The target is a DUF2489 domain-containing protein from Leptonema illini, possibly a single domain of it, and the binder is a nanobody.

Target sequence: MPLKSDLPPHEAQALARKRLVQTCHDMLDGRLTFLEGTIKICSLRFDLGIQERDPDIIVFVGIDSLTDYLPPGHTHHLWDSNALKRLQPEFEREEAWAREYGTPACENLIRRFSQETGESAGNSIS

Starting nanobody: DVQLQESGGGLVQAGGSLRLSCAASGSISSFLIVGWWRQAPGKEREFVARIDNAGRKRLADSVKGRFTISIDSAENTLALQMNRLKPEDTAVYYCFAFDGDKYWGQGTQVTVSS

The predicted pose of the binder on its target:
Amino acid sequence: MPLKSDLPPHEAQALARKRLVQTCHDMLDGRLTFLEGTIKICSLRFDLGIQERDPDIIVFVGIDSLTDYLPPGHTHHLWDSNALKRLQPEFEREEAWAREYGTPACENLIRRFSQETGESAGNSIS
Amino acid sequence: DVQLQESGGGLVQAGGSLRLSCAASGSISSFLIVGWWRQAPGKEREFVARIDNAGRKRLADSVKGRFTISIDSAENTLALQMNRLKPEDTAVYYCFAFDGDKYWGQGTQVTVSS
Repeated sequence: MPLKSDLPPHEAQALARKRLVQTCHDMLDGRLTFLEGTIKICSLRFDLGIQERDPDIIVFVGIDSLTDYLPPGHTHHLWDSNALKRLQPEFEREEAWAREYGTPACENLIRRFSQETGESAGNSIS
Repeated sequence: DVQLQESGGGLVQAGGSLRLSCAASGSISSFLIVGWWRQAPGKEREFVARIDNAGRKRLADSVKGRFTISIDSAENTLALQMNRLKPEDTAVYYCFAFDGDKYWGQGTQVTVSS
């Protein structure tokens, strides 16, 4: 029986990978901005069971690093509304760049982990 | 590990030009993102310009049309050409690189007198 706060490593990894794929879909489909989706991807990255410098994940580490001067969406209620309005052009420009820069990595991550998830039950097909 | 060294700062009259260079201990082309930030006294560090590894360039609105960012692969340097300088461009300019970790240079002072 796992500890209250922890799943077994394989189950935690599978859950993180499923959440990653859903996050990538939400970003591509416009349900989630790339700036906010980047924060979610970065929070998941240590649970994915992949190399530290994964070429698709580090794209989002880079997006986060360049845009961390902007207040995350969950903190906006703590900011003066005029300050947020003055930052709006920066939010728009960084979102446009993040979408263009990060879309190929999102598509790769979906491909890598959707097929892996779907194939894990039938791993020995060939 | 990675070291970044800026050069080219100095004192210049308003309307003048400067060219900043940043040399890296490794290949500049191996970074995912390279760029320039600046910090004026009493202010927070602000974005100036960057290039990602697909060659896409971004410049801050305050410097568009006046500054140009480029990579010289032969010299292995990142450059910032700064034209039509204004007193508000006075700051310490920092080279930035990202390869999965963030790296900053020690900065070079640019002072624009009126």

The site is mostly helical, spanning target I58 to L66 and R93 to Y101, with R53 and D68 in loops. Numbering is sequential along each chain rather than by an antibody scheme. All structures and outcomes are computed, and none is confirmed by experiment. Every replacement is made in the binder, on the running best design.

## Variant 1: Y103F

Y103F removes the hydroxyl from a CDR3 tyrosine that only grazes target R53. The predicted result is no net effect on binding, and the starting design remains the running best. F103 makes no stable contact, so the hydroxyl probably contributes little.

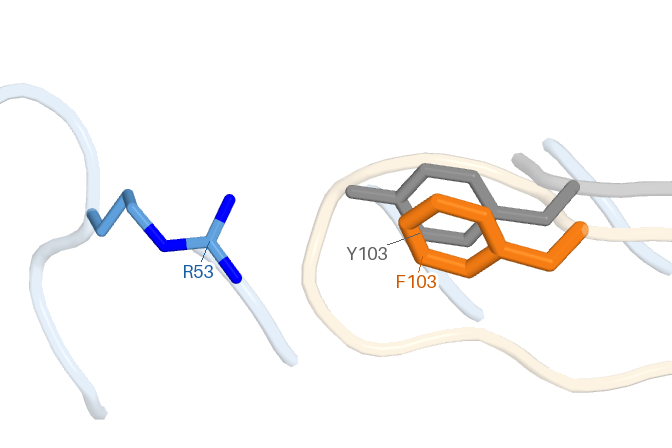
Y103F near target R53, with the old side chain gray, the new one orange and target residues blue. Only one of the repeated predictions is pictured each time, with dashes for its possible hydrogen bonds; a bond that most other predictions lack is treated as absent in the text.

## Variant 2: R58K

R58K replaces a CDR2 arginine that forms a salt bridge with target E94 and, despite their like charges, rests against target R93 and hydrogen-bonds to its backbone. The modelled complex weakens. K58 pairs with target E90 instead and remains near the charge of R93 without the hydrogen bond, while binder I33 loses target W97. Positive charge alone apparently cannot substitute for arginine.

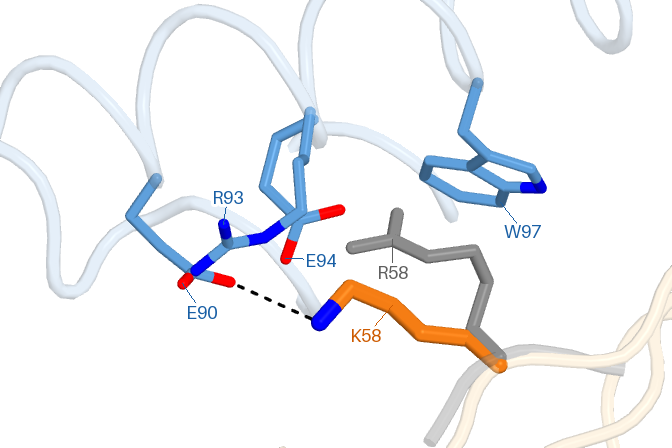
R58K with target E90, R93, E94 and W97.

## Variant 3: L32W and G100R

L32W enlarges a CDR1 leucine lying against target I58, and G100R replaces a CDR3 glycine that brushes target R53 and V61. The variant is predicted to associate far less readily than the running best. No reliable bound structure emerges. Crowding or repulsion from R53 is plausible, but neither replacement is isolated.

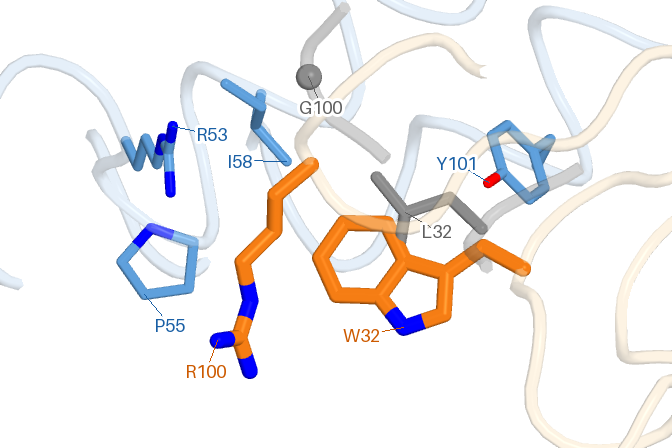
L32W and G100R with target R53, P55, I58 and Y101.

## Variant 4: D52A

D52A truncates a CDR2 aspartate that hydrogen-bonds to target W97 and contacts target Y101. Predicted binding deteriorates sharply, and the binder cannot be placed with confidence. Alanine cannot accept a hydrogen bond from the tryptophan ring NH, which suggests that this bond anchors the loop.

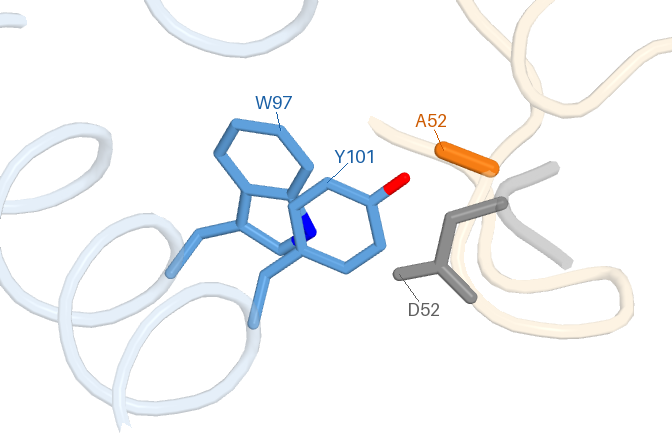
D52A with target W97 and Y101.

## Variant 5: F98L

F98L replaces a CDR3 phenylalanine that sits on target V61 and G62. Binding appears diminished in the model. L98 touches target G62 and S65 but loses V61, and a new hydrogen bond from binder N53 to target Y101 does not compensate. A flat ring probably covers the helix surface around the glycine better than leucine does.

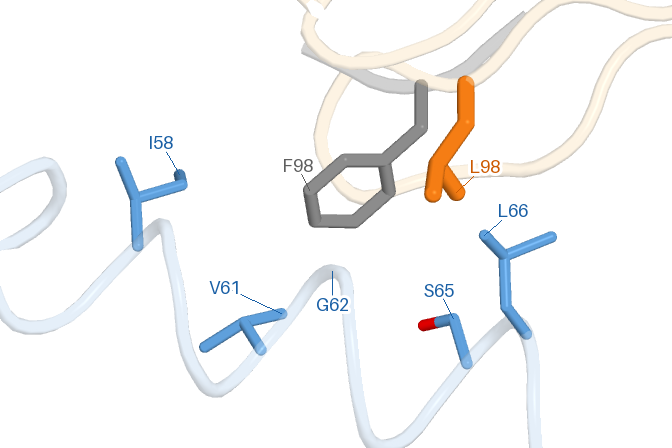
F98L with target I58, V61, G62, S65 and L66.

## Variant 6: L32F and Y103T

L32F puts a ring in place of the leucine against target I58, and Y103T shortens the tyrosine that grazes target R53. Computed binding is weaker than for the running best. F32 still meets I58, and T103 has no lasting contact, so the contacts do not explain the loss.

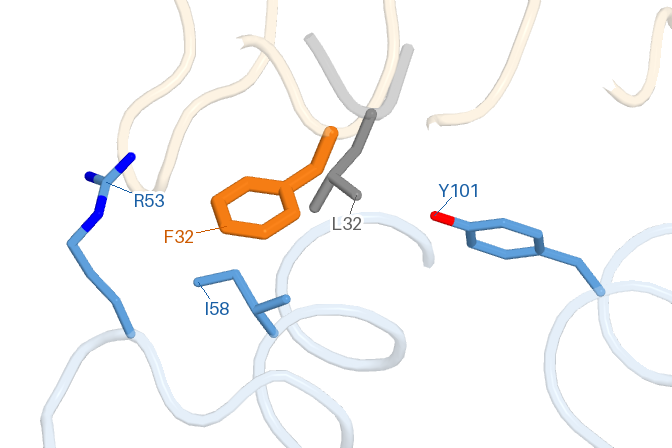
L32F with target R53, I58 and Y101.

## Variant 7: R58F

R58F exchanges the arginine that engages target R93 and E94 for an uncharged ring. The predicted consequence is impaired binding. F58 lies against target W97, which apparently does not make up for the lost salt bridge and backbone hydrogen bond.

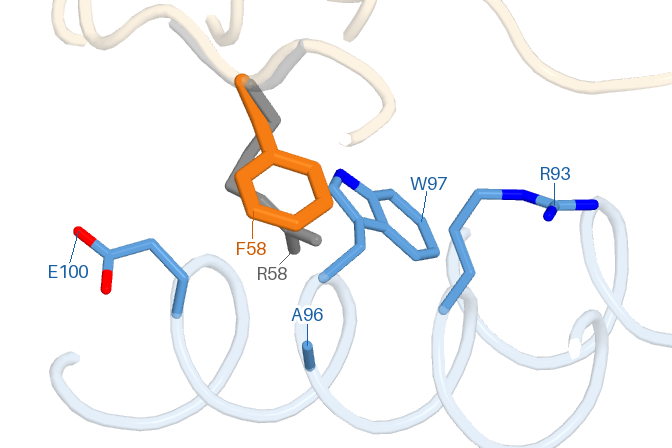
R58F with target R93, A96, W97 and E100, with the old binder superimposed on the new pose.

## Variant 8: A54G and F98W

A54G trims a CDR2 alanine with no stable target contact, and F98W enlarges the ring on target V61 and G62. The modelled complex strengthens, and this variant becomes the running best. W98 keeps those contacts and extends to target I58 and S65. G54 makes no stable contact, while binder N53 gains a hydrogen bond to target Y101. Broader coverage of the helix is a likely explanation, although the replacements are not tested separately.

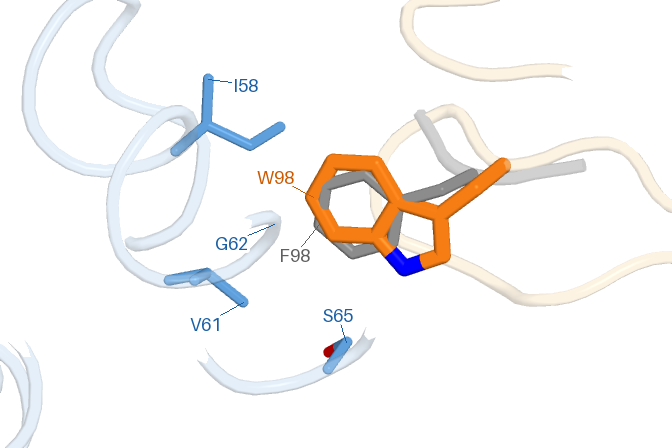
F98W with target I58, V61, G62 and S65.

## Variant 9: R56E

R56E reverses the charge of a CDR2 arginine that touches target W97 and holds target E100 through a salt bridge and a backbone hydrogen bond. The variant is expected to associate much less readily than the running best. E56 loses these interactions and sits close to E100, where the like charges probably repel.

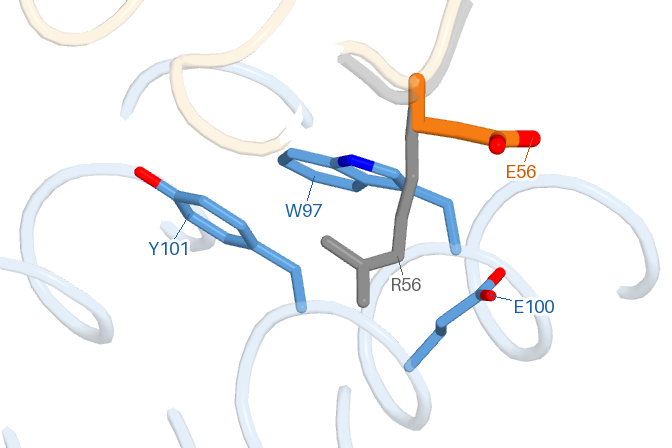
R56E with target W97, E100 and Y101.

## Variant 10: D52M and D101Q

D52M replaces the aspartate that engages target W97 and Y101, and D101Q neutralizes a CDR3 aspartate paired with target R53. Computed binding falls steeply, with no dependable pose. Losing the hydrogen bond to W97 would fit the D52A result, but the missing salt bridge may also contribute.

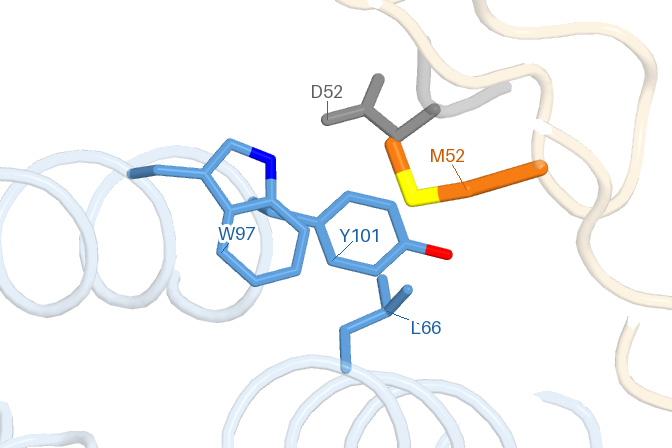
D52M with target L66, W97 and Y101.

## Variant 11: R56N

R56N substitutes a shorter, neutral side chain for the arginine that contacts target W97 and pairs with target E100. Binding appears enhanced in the prediction, and the replacement joins A54G and F98W in the running best. N56 simply rests against E100, and binder R58 eases away from target R93. The contacts do not explain the gain, but the position evidently accepts a neutral amide far better than an acid.

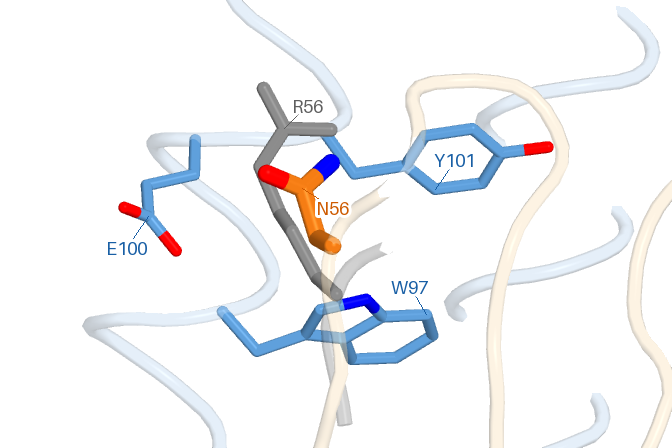
R56N with target W97, E100 and Y101.

## Variant 12: I33V

I33V shortens a CDR1 isoleucine nestled among target G62, L66 and W97. Predicted binding is weaker than for the running best. V33 retains only L66, and binder W37 loses its own contact with that leucine. Valine seems too small to bridge the target's helices.

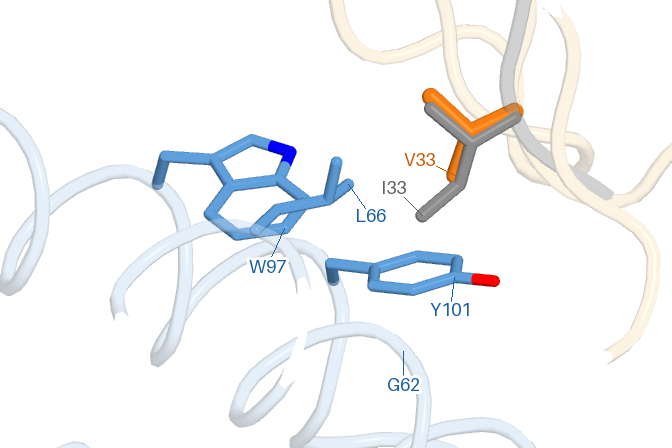
I33V with target G62, L66, W97 and Y101.

## Variant 13: I33W and K102S

I33W enlarges the isoleucine among target G62, L66 and W97, while K102S shortens a CDR3 lysine that skims target S65 and D68. A severe impairment is predicted, and the bound arrangement is uncertain. Tryptophan may overfill the space between the helices, although a role for K102S cannot be excluded.

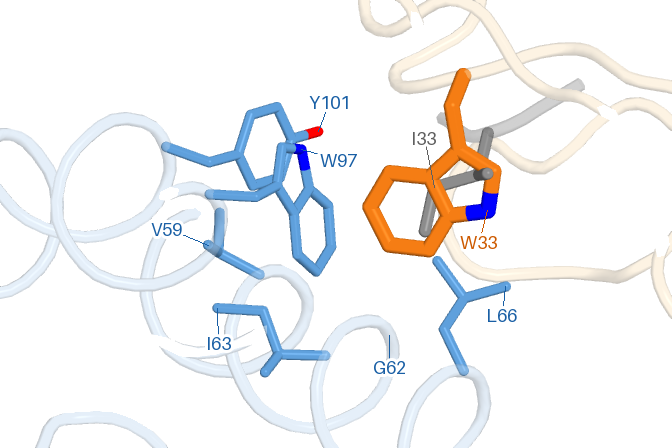
I33W with target V59, G62, I63, L66, W97 and Y101.

## Variant 14: G54Y

G54Y adds a ring at a glycine that lightly touches target Y101. The modelled complex is about as stable as before, and the running best keeps its glycine. Y54 lies against target Y101 and P104, so this edge of the site seems to have room for bulk without rewarding it.

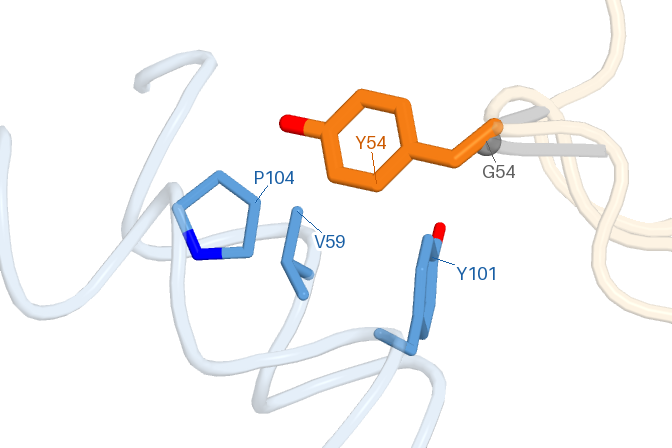
G54Y with target V59, Y101 and P104.

## Variant 15: I33L and D99E

I33L shifts the branch point of the side chain touching target G62, L66 and W97. D99E lengthens a CDR3 aspartate whose backbone hydrogen-bonds to target R53. The variant is predicted to associate far less readily than the running best. L33 trades W97 for target Y101, E99 keeps the hydrogen bond and adds a salt bridge with R53, and binder K102 pairs with target D68. A poorer fit at position 33 may outweigh the added charge pairs, but neither replacement is isolated.

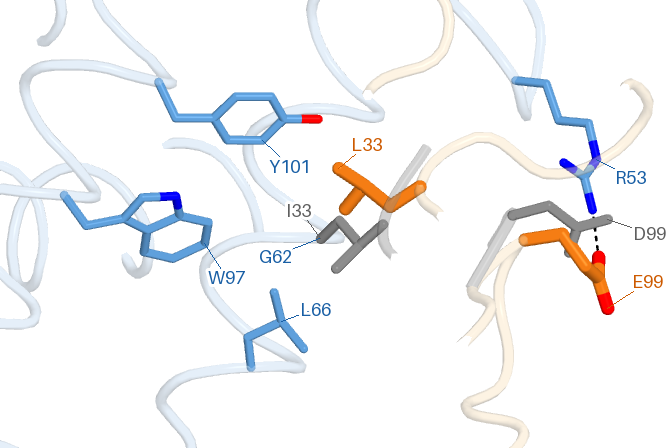
I33L and D99E with target R53, G62, L66, W97 and Y101.

## Variant 16: R58K and G100D

R58K replaces an arginine that now only skims target R93 and W97, and G100D adds an acid at a glycine bordering target R53 and I58. Computed binding deteriorates. K58 makes no stable contact. D100 pairs with target R45 and touches R53 and I58, but binder D101 loses its salt bridge with R53. Either replacement could contribute, since R58K was also unfavorable on the starting design.

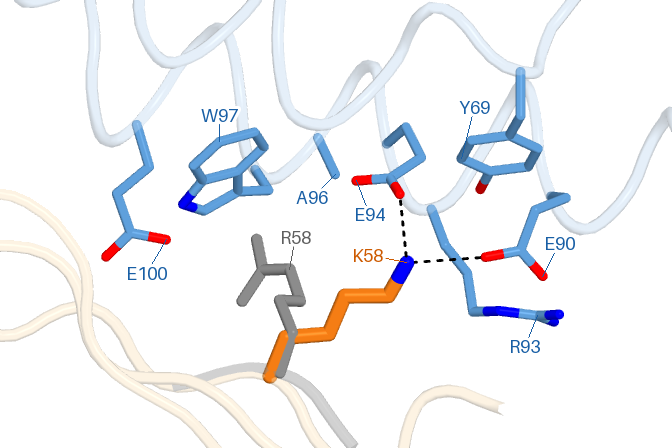
R58K with target E90, R93, E94, W97 and E100.

## Variant 17: N53W and R58V

N53W replaces the asparagine hydrogen-bonded to target Y101, and R58V shortens the arginine near target R93 and W97. Binding appears reduced in the model. W53 hardly reaches Y101, while V58 contacts R93 and W97. Binder F47 also meets R93, and binder K102 gains target S65 and D68. However, the salt bridges from binder D61 to target R93 and from binder D101 to target R53 disappear, and the polar losses may outweigh these gains.

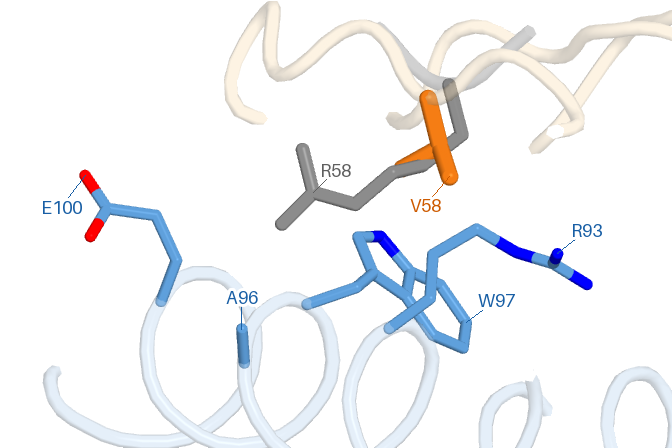
R58V with target R93, A96, W97 and E100.

## Variant 18: D52E and R58Y

D52E lengthens the aspartate engaging target W97 and Y101, and R58Y replaces the arginine near target R93 and W97. Predicted binding is weaker than for the running best. E52 preserves the aspartate's contacts, and Y58 touches R93 and W97 and hydrogen-bonds to the R93 backbone. Binder I33 gains target Y101, binder W98 gains target L66, and binder W37 shifts from L66 to target Y69. The salt bridges of binder D61 and D101 are again lost, which may account for the decline.

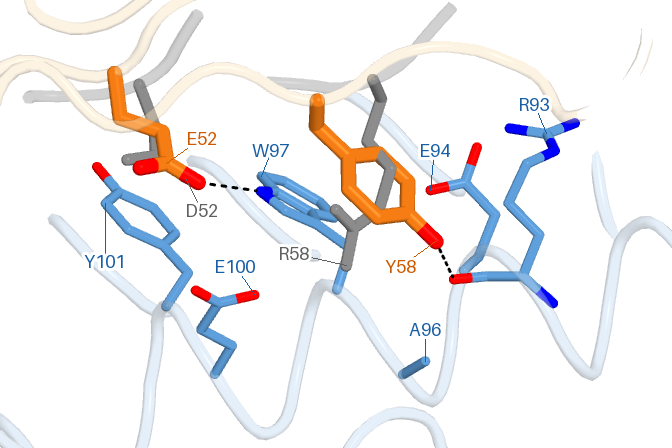
R58Y and D52E with target R93, E94, W97, E100 and Y101.

## Final design and site preferences

The best design overall is variant 11, which carries A54G, R56N and F98W. Its interface is modelled with confidence, and its predicted binding is far better than that of the starting nanobody.

Final nanobody: DVQLQESGGGLVQAGGSLRLSCAASGSISSFLIVGWWRQAPGKEREFVARIDNGGNKRLADSVKGRFTISIDSAENTLALQMNRLKPEDTAVYYCFAWDGDKYWGQGTQVTVSS

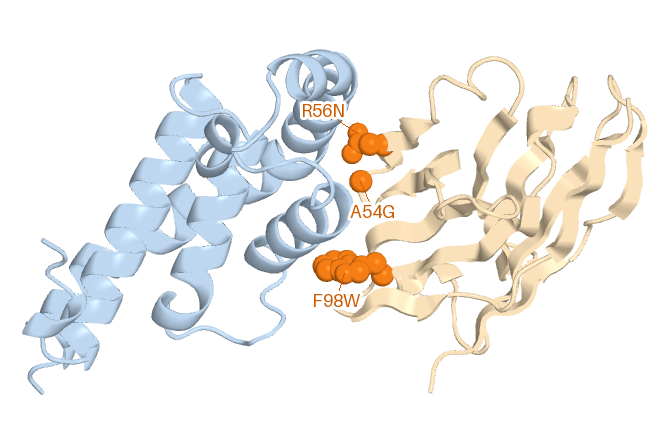
The final complex, with the target pale blue, the binder pale orange and the side chains that differ from the start as orange spheres.

The predictions favor a closely fitted hydrophobic center. A broad aromatic ring at binder position 98 covers target I58, V61, G62 and S65, and isoleucine at position 33 bridges target G62, L66 and W97. Binder L32 meets target I58, while binder W37 and F96, untested here, lie against target L66.

Around this center, the predictions favor aspartate at binder position 52 to hydrogen-bond with target W97, and asparagine at position 56 beside target E100. The best design also keeps a hydrogen bond from binder N53 to target Y101, and salt bridges from binder R50, D61 and D101 to target E94, R93 and R53, respectively. Arginine is preferred at binder position 58, even though its final contacts are light.

Binder position 54 tolerates tyrosine and position 103 phenylalanine, without predicted benefit. The changes to avoid are an acid beside target E100, removal of the acceptor for target W97, a smaller side chain at binder position 33 or 98, and new contacts that come at the expense of existing salt bridges to target R53 and R93.